Engineer: The target is a bacterial transcriptional regulator of the GntR family, possibly just one domain of it: MDFKDNRPIYLQIAALVCARIVEGEWQERIPSVRDLGSELGVNPNTCMRSYEYLTREDIIVIKRGIGYFVAEGAREKIVAMQRREFIEDTLPDIFAQMRSLGITIEELIKFYHVS

The starting design is a 94-residue minibinder: PSKEEIAEKLIEKIIEFLEENEEESDEDKENIATVLIFFVIYLMAEEFSDDEEEIDEELDIMMYRINELSEEVKEKLFDFMDKLNDVFEELLSQ

Backbone model:
Amino acid sequence: MDFKDNRPIYLQIAALVCARIVEGEWQERIPSVRDLGSELGVNPNTCMRSYEYLTREDIIVIKRGIGYFVAEGAREKIVAMQRREFIEDTLPDIFAQMRSLGITIEELIKFYHVS
Amino acid sequence: PSKEEIAEKLIEKIIEFLEENEEESDEDKENIATVLIFFVIYLMAEEFSDDEEEIDEELDIMMYRINELSEEVKEKLFDFMDKLNDVFEELLSQ
């Protein structure tokens, strides 16, 4: 979280929650705001703001008196968002570096198949 | 400052904020007040109470009340909660 990210901290926490959902660490139930705040060393206000954002985006839902849960279809939505970000932001930077270093597409294909 | 004095100063800030938002609907004002009172209870419990106090239900109630607010009010509320936490930390450092 100390990367030179200009996003508010609550959006960085939201991205972390999304990653844990996609990776399968949290399949149904997710931690309470208090538990996550303690884990990350942030005040609960920041985590509440993150969870409000995720609720508004339909990534998580709160069940009154029970806790927070992964929303229906959340993993597919997260993966689609992350795929779009990778193609639109990450790949152009990688291709620019490849051109600077003289790495060809044919070389990239070979690396992809052996990795 | 004593914990009673800290609580009084935090409540004073909440009253000022509620006065600045007097134009909001009665429902929104009630939700805002509930969230802020529970937030002060949380801050005080985390600092001054042993781990025998359970506050997870209060935090969940806060989230329900926050979700009832308009986006503009939510943003103002979260910004104020950050300021309130800063005031709390400053008072603790004295």
């Amino acid at each position: 979280m100390d990367f030179k990210d200009n996003r508010p901290i609550y959006l960085q926490i939201a991205a972390l929650v999304c990653a844990r959902i996609v990776e399968g660490e949290w399949q149904e139930r997710i931690p309470s705001v208090r538990d996550l705040g303690s884990e990350l060393g942030v005040n609960p206000n920041t985590c509440m703001r993150s969870y409000e954002y995720l609720t508004r985006e339909d990534i998580i839902v709160i069940k009154r008196g029970i806790g927070y849960f992964v929303a229906e279809g959340a993993r597919e939505k997260i993966v689609a968002m992350q795929r779009r970000e990778f193609i639109e932001d990450t790949l152009p930077d990688i291709f620019a570096q490849m051109r600077s270093l003289g790495i060809t597409i044919e070389e990239l294909i070979k690396f992809y198949h052996v990795s | 400052p004593s914990k009673e004095e800290i609580a009084e100063k935090l409540i004073e800030k909440i009253i000022e904020f509620l006065e600045e938002n007097e134009e909001e609907s009665d429902e929104d004002k009630e939700n805002i007040a509930t969230v802020l009172i529970f937030f002060v209870i949380y801050l005080m419990a985390e600092e001054f109470s042993d781990d025998e106090e359970e506050i997870d239900e209060e935090l969940d109630i806060m989230m329900y009340r926050i979700n009832e607010l308009s986006e503009e009010v939510k943003e103002k509320l979260f910004d104020f909660m950050d300021k309130l936490n800063d005031v709390f930390e400053e008072l603790l450092s004295q």

What is the site like?

Analyst: The target's helices present hydrophobic Pro44, Met48 and Tyr51 among polar Asn45 and charged Arg34, Arg49, Glu52 and Arg56. Its strands add Ile62 and Tyr68, and a loop adds Arg64. The binder meets them with helices 2, 3 and 4. All structures and outcomes here are computed predictions, not assay results.

Engineer: The first trial gives the binder phenylalanine in place of Tyr42 and glutamate in place of Tyr64. Does it bind more tightly or more loosely?

Analyst: Neither, as predicted, so the starting design stays. Phe42 still rests on target Pro44. Glu64, on helix 3, gains a salt bridge to target Arg64 but loses tyrosine's contact with target Ile62, perhaps an even trade.

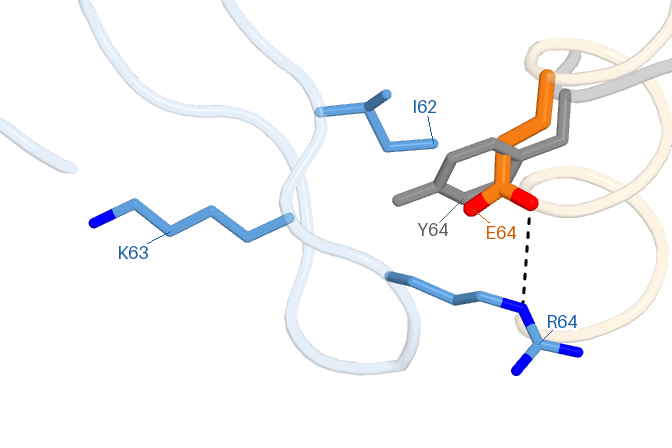
Glutamate in place of Tyr64 near target Ile62 and Arg64, with the old side chain gray, the new orange and the target blue. Only one of the repeated predictions is pictured each time, with dashes for its possible hydrogen bonds; only those that persist from model to model count as bonds in the text.

Engineer: Are glutamate in place of Asp26, aspartate in place of Glu52 and glutamate in place of Tyr64 expected to increase affinity?

Analyst: No change is expected. Binder Asp52 gains a salt bridge to target Arg34, while Glu64 touches target Arg64 without forming one. Position 26 stays off the interface.

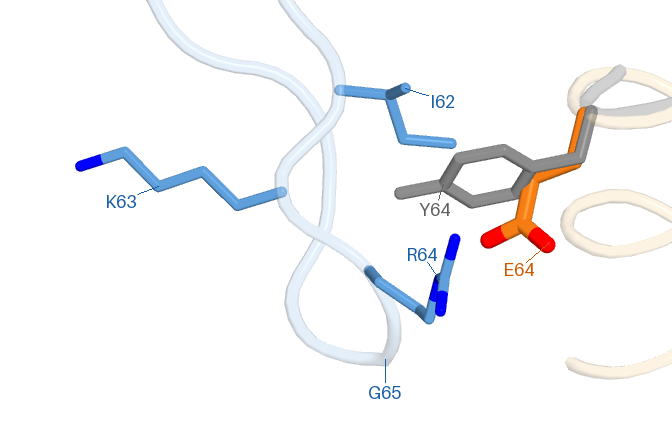
Glutamate in place of Tyr64 beside target Ile62 and Arg64.

Engineer: Tell me how binding fares with valine in place of Phe39, aspartate in place of Ile55, asparagine in place of Ile66 and serine in place of Asn67.

Analyst: Far worse in the prediction, with no reliable pose. Phe39 and Ile55 normally cover target Asn45 and Arg34. Losing that bulk may matter, but no single change can be blamed.

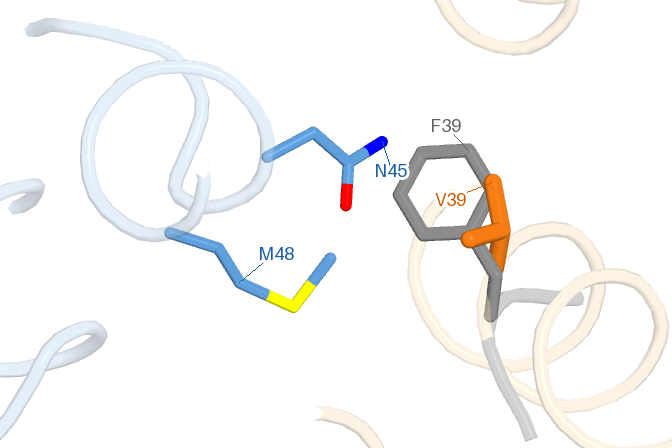
Valine in place of Phe39, with target Asn45 and Met48.

Engineer: Do glutamate in place of Ile55, asparagine in place of Asp60, glutamate in place of Tyr64 and leucine in place of Met81 improve binding?

Analyst: Yes, a predicted improvement, and this becomes the best design so far. Glu55 and Glu64 pair with target Arg34 and Arg64, Asn60 reaches target Ile62, and Leu81 makes a backbone hydrogen bond with target Asn45. Acids suit those arginines, though Glu64 brought no gain earlier and the credit cannot be divided.

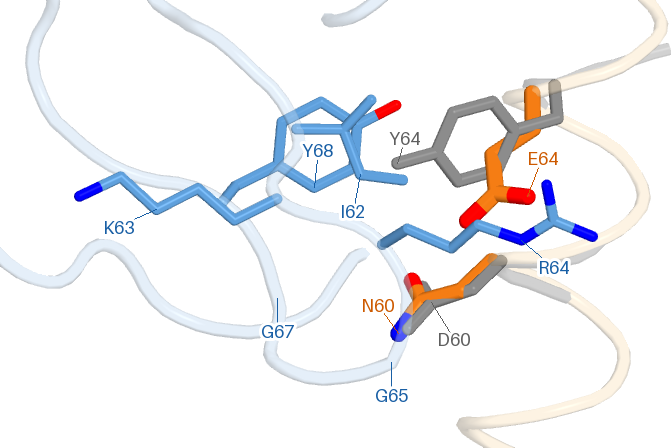
Glutamate in place of Tyr64 and asparagine in place of Asp60, near target Ile62, Arg64 and Tyr68.

Engineer: With isoleucine in place of Glu75 and proline in place of Phe78, is binding tighter or looser?

Analyst: Much looser, the prediction suggests, with no dependable pose. Phe78 ordinarily lies across target Met48, Arg49 and Glu52, whereas Glu75 only grazes that arginine. Proline removes the ring and may disrupt helix 4.

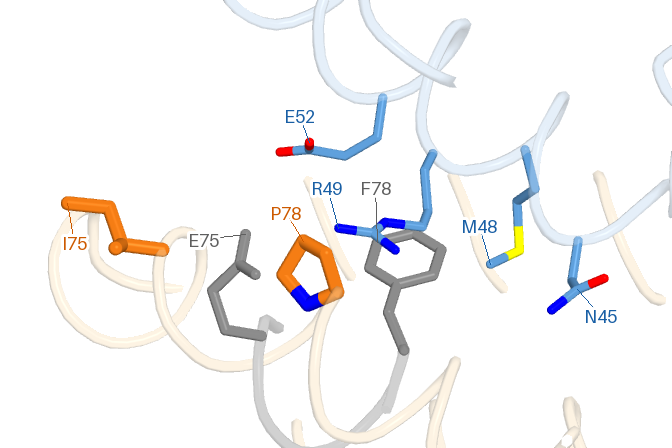
Proline in place of Phe78 and isoleucine in place of Glu75, near target Met48, Arg49 and Glu52.

Engineer: Should methionine in place of Asn67 and aspartate in place of Glu75 raise affinity?

Analyst: Yes, an increase is expected, and both carry forward. Where asparagine hardly reached, Met67 settles against target Glu52 and Thr55. Asp75 turns a glancing contact with target Arg49 into a salt bridge. Either could contribute.

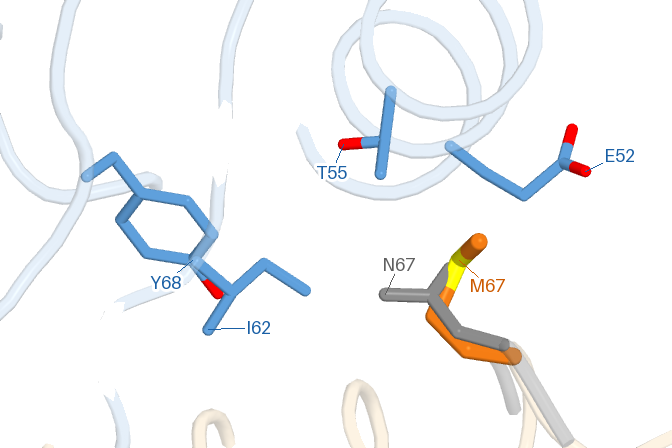
Methionine in place of Asn67, among target Glu52, Thr55, Ile62 and Tyr68.

Engineer: Is binding better or worse with leucine in place of Asp56, lysine in place of Met62 and isoleucine in place of Lys74?

Analyst: Far worse by prediction, and the pose is uncertain. The changes remove an acid beside target Arg34, put charge against hydrophobic target Met48, and eliminate Lys74's salt bridge to target Glu52. Each is a plausible cost.

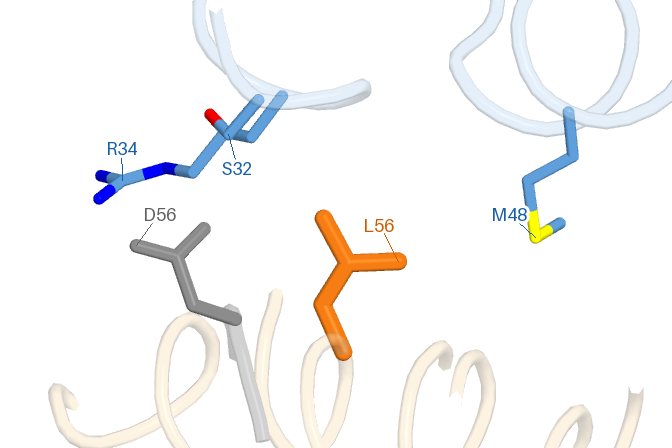
Leucine in place of Asp56, with target Ser32, Arg34 and Met48.

Engineer: Are lysine in place of Glu55, lysine in place of Leu59 and glycine in place of Asp79 an improvement?

Analyst: No, a large predicted regression, without a trustworthy pose. Glu55 and Leu59 sit against target Arg34, which probably repels the lysines. Glycine also forfeits Asp79's salt bridge to target Arg49.

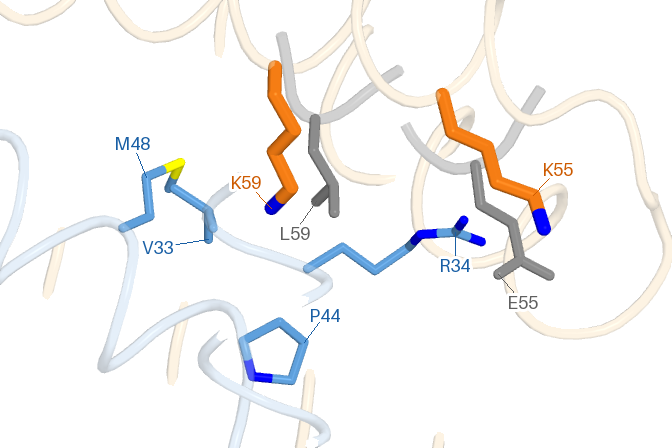
Lysines in place of Leu59 and Glu55, near target Val33, Arg34 and Pro44.

Engineer: Do phenylalanine in place of Glu52 and aspartate in place of Lys74 tighten or loosen binding?

Analyst: They are predicted to loosen it greatly, leaving no credible pose. Binder Glu52 can no longer pair with target Arg34, and Asp74 would face target Glu52 with a like charge where lysine offered the opposite one.

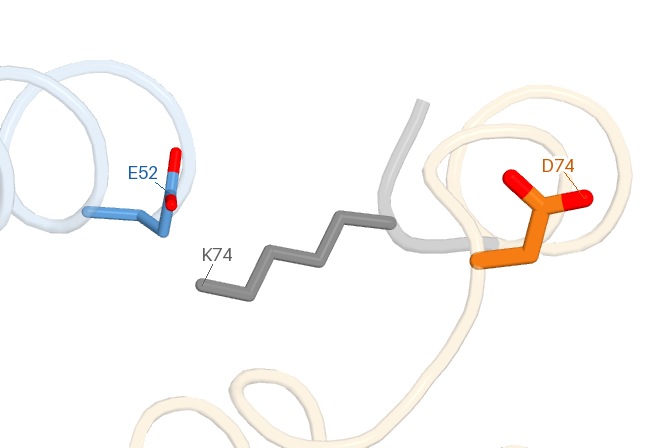
Aspartate in place of Lys74 near target Glu52, with the variant laid onto the earlier design's pose.

Engineer: Is higher affinity expected with asparagine in place of Asp56, threonine in place of Met67 and tryptophan in place of Glu71?

Analyst: No, a decrease is expected. Asn56 adds a hydrogen bond to target Ser32, but short Thr67 loses methionine's packing, and Trp71 only brushes target Arg56, glutamate's salt-bridge partner.

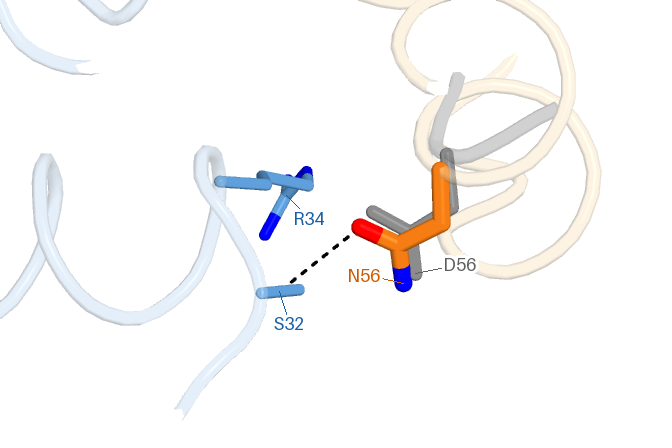
Asparagine in place of Asp56, beside target Ser32 and Arg34.

Engineer: Tell me the effect of lysine in place of Asp56, methionine in place of Glu64, methionine in place of Glu71 and leucine in place of Phe78.

Analyst: Predicted binding is worse. Lys56 pairs with target Asp35, but the methionines give up salt bridges to target Arg64 and Arg56. Leu78 keeps target Arg49 while losing target Met48 and Glu52, so it may be too small.

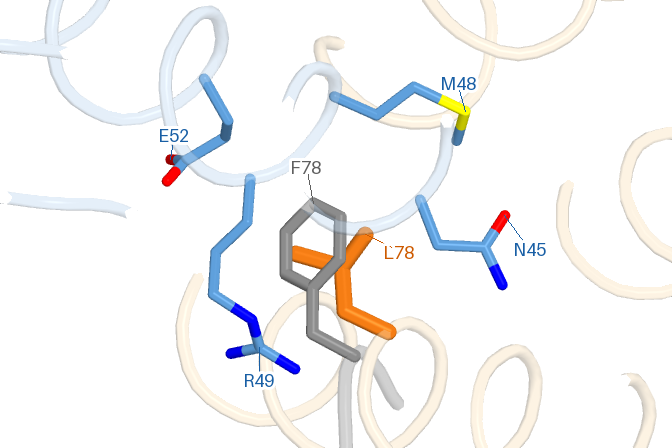
Leucine in place of Phe78, near target Met48, Arg49 and Glu52.

Engineer: Does binding improve with glutamate in place of Tyr42, asparagine in place of Glu55 and glutamine in place of Phe78?

Analyst: No, it regresses sharply in the prediction. Glu42 gains a salt bridge to target Arg34 as binder positions 52 and 55 lose theirs. Gln78 hydrogen-bonds to target Arg49, but neither it nor Met63 covers target Met48. Polar contacts seem a poor replacement for that packing.

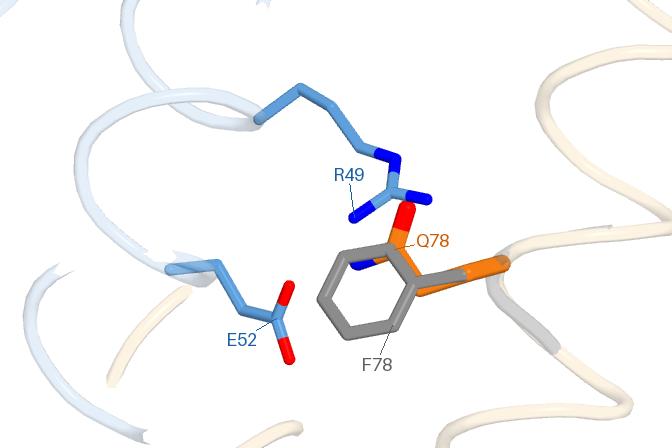
Glutamine in place of Phe78 near target Arg49 and Glu52, with the old binder laid onto the new pose.

Engineer: Is binding tighter or looser with arginine in place of Tyr42 and glutamine in place of Leu59?

Analyst: Much looser, as modelled. Arg42, like the tyrosine, scarcely meets the target. Gln59 keeps target Val33 but loses target Arg34, whose aliphatic stem may prefer leucine.

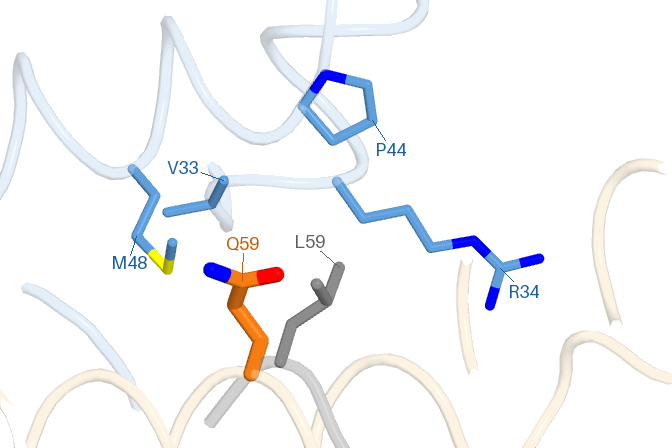
Glutamine in place of Leu59, near target Val33 and Arg34.

Engineer: Should glycine in place of Asp56 and arginine in place of Met67 increase affinity?

Analyst: No, a large decrease is expected. Gly56 loses contact with target Arg34 and may destabilize helix 3. Arg67 abandons target Glu52 and Thr55, just skimming target Ile62.

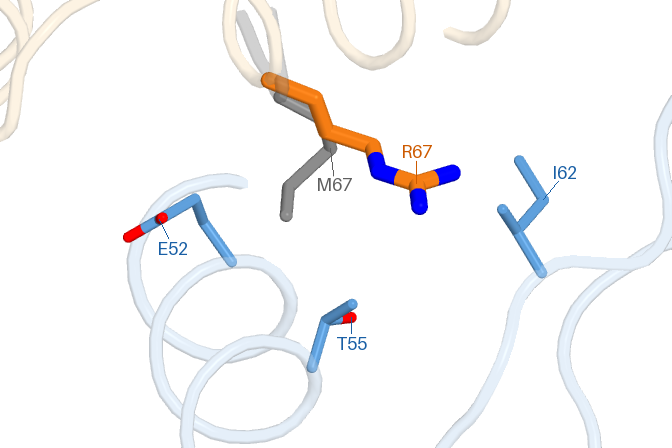
Arginine in place of Met67, with target Glu52, Thr55 and Ile62.

Engineer: Do glutamate in place of Ile15, proline in place of Glu52 and leucine in place of Glu71 leave binding better or worse?

Analyst: Better, by prediction, making this the best design so far. Leu71 lies against target Arg56, sacrificing a salt bridge but removing an acid near target Glu52. That relief cannot be the whole story, since tryptophan and methionine here belong to poorer designs. Pro52 still touches target Arg34, without the salt bridge, and Glu15 is off the interface.

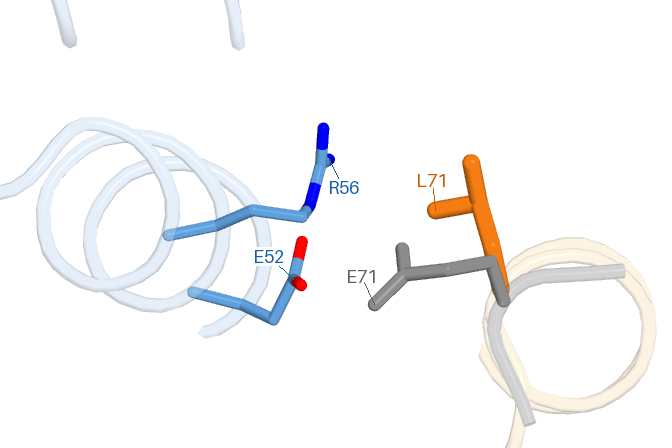
Leucine in place of Glu71, beside target Glu52 and Arg56.

Engineer: Are leucine in place of Phe39, lysine in place of Glu55 and alanine in place of Ile66 an improvement?

Analyst: No, a large predicted regression. Leu39 loses target Asn45, and Ala66 loses isoleucine's faint contacts. Lys55 trades the salt bridge with target Arg34 for a marginal touch, consistent with repulsion.

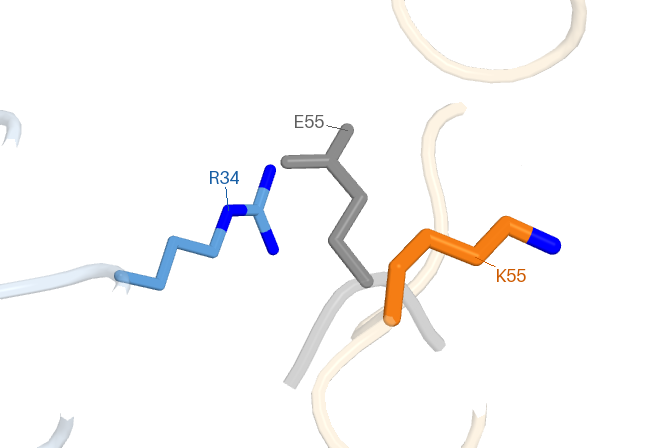
Lysine in place of Glu55, near target Arg34.

Engineer: Take valine in place of Ile14, isoleucine in place of Glu64, leucine in place of Met67 and phenylalanine in place of Leu81. Tighter or looser?

Analyst: Looser, the model suggests. The pose shifts, and Leu67 reaches target Met48, Tyr51 and Tyr68. However, Ile64 and Glu55 lack the salt bridges to target Arg64 and Arg34, and Phe81 leaves target Asn45 for target Met48. Val14 is off the interface.

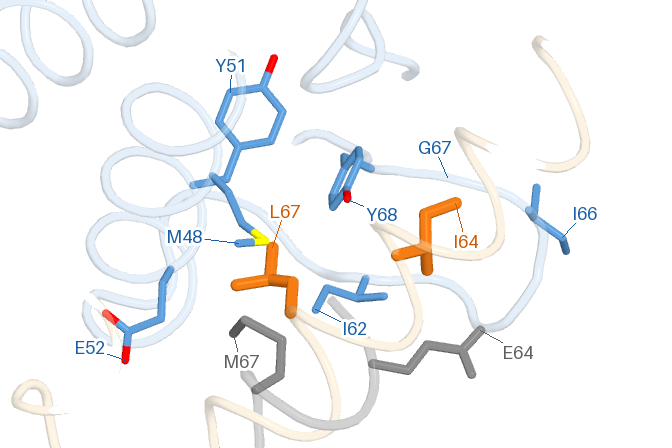
Leucine in place of Met67 and isoleucine in place of Glu64 near target Tyr51, Ile62 and Tyr68, with the old binder laid onto the new pose.

Engineer: Are methionine in place of Ile32 and leucine in place of Met67 expected to raise affinity?

Analyst: No change is expected. Met32 makes no steady contact, while Leu67 comes with the same shift and broader packing, perhaps offset by Glu55's lost salt bridge. The previous trial's decline therefore probably involves its other changes.

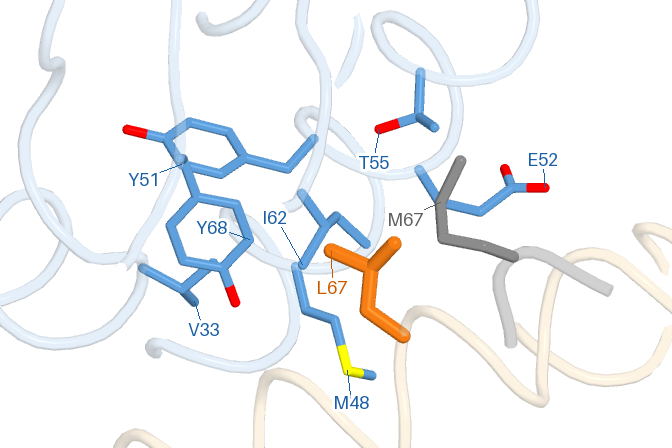
Leucine in place of Met67 among target Met48, Tyr51, Ile62 and Tyr68, with the old binder laid onto the new pose.

Engineer: Tell me whether tyrosine in place of Phe39 and histidine in place of Asn85 help or hurt.

Analyst: Neither; predicted binding looks about equal, so they are not kept. Tyr39 adds a hydrogen bond to target Asn45, and His85 preserves the one to target Asn43 while adding packing. Leu59 and Met67 each lose some contact, possibly cancelling the gains.

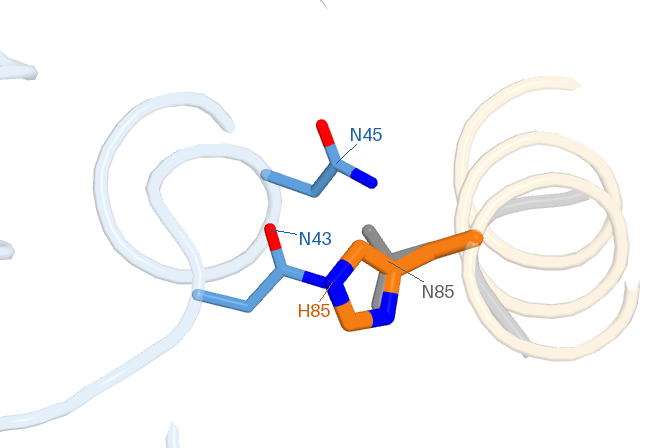
Histidine in place of Asn85, beside target Asn43 and Asn45.

Engineer: Which design is best overall?

Analyst: The one carrying Glu15, Pro52, Glu55, Asn60, Glu64, Met67, Leu71, Asp75 and Leu81. It has a confidently modelled interface and is predicted to bind far better than the start: PSKEEIAEKLIEKIEEFLEENEEESDEDKENIATVLIFFVIYLMAEEFSDDPEEEDEELNIMMERIMELSLEVKDKLFDFLDKLNDVFEELLSQ

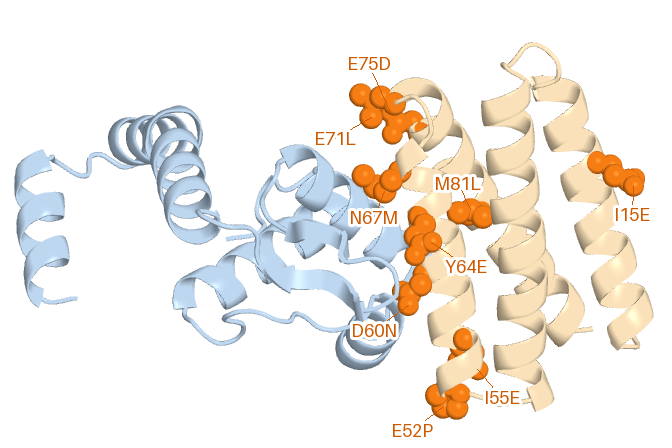
The whole final complex, with the target pale blue, the binder pale orange and side chains that differ from the start as orange spheres.

Engineer: What does this target want from a binder?

Analyst: The predictions favor a hydrophobic center edged by matched charges, though grouped changes leave individual roles uncertain. Binder Met62, Met63 and Phe78 cover target Met48, with leucine at 59, methionine or leucine at 67, and leucine at 71 extending the packing. An aromatic ring at 39 suits target Asn45.

Around that center, they favor binder acids at 55 for target Arg34, at 64 for target Arg64, and at 75 and 79 for target Arg49, plus lysine at 74 for target Glu52. They disfavor positive charge facing target Arg34, an acid at 74, polar replacements at 59, 62, 67 or 78, and glycine or proline within the contacting helices, with Pro52 the exception.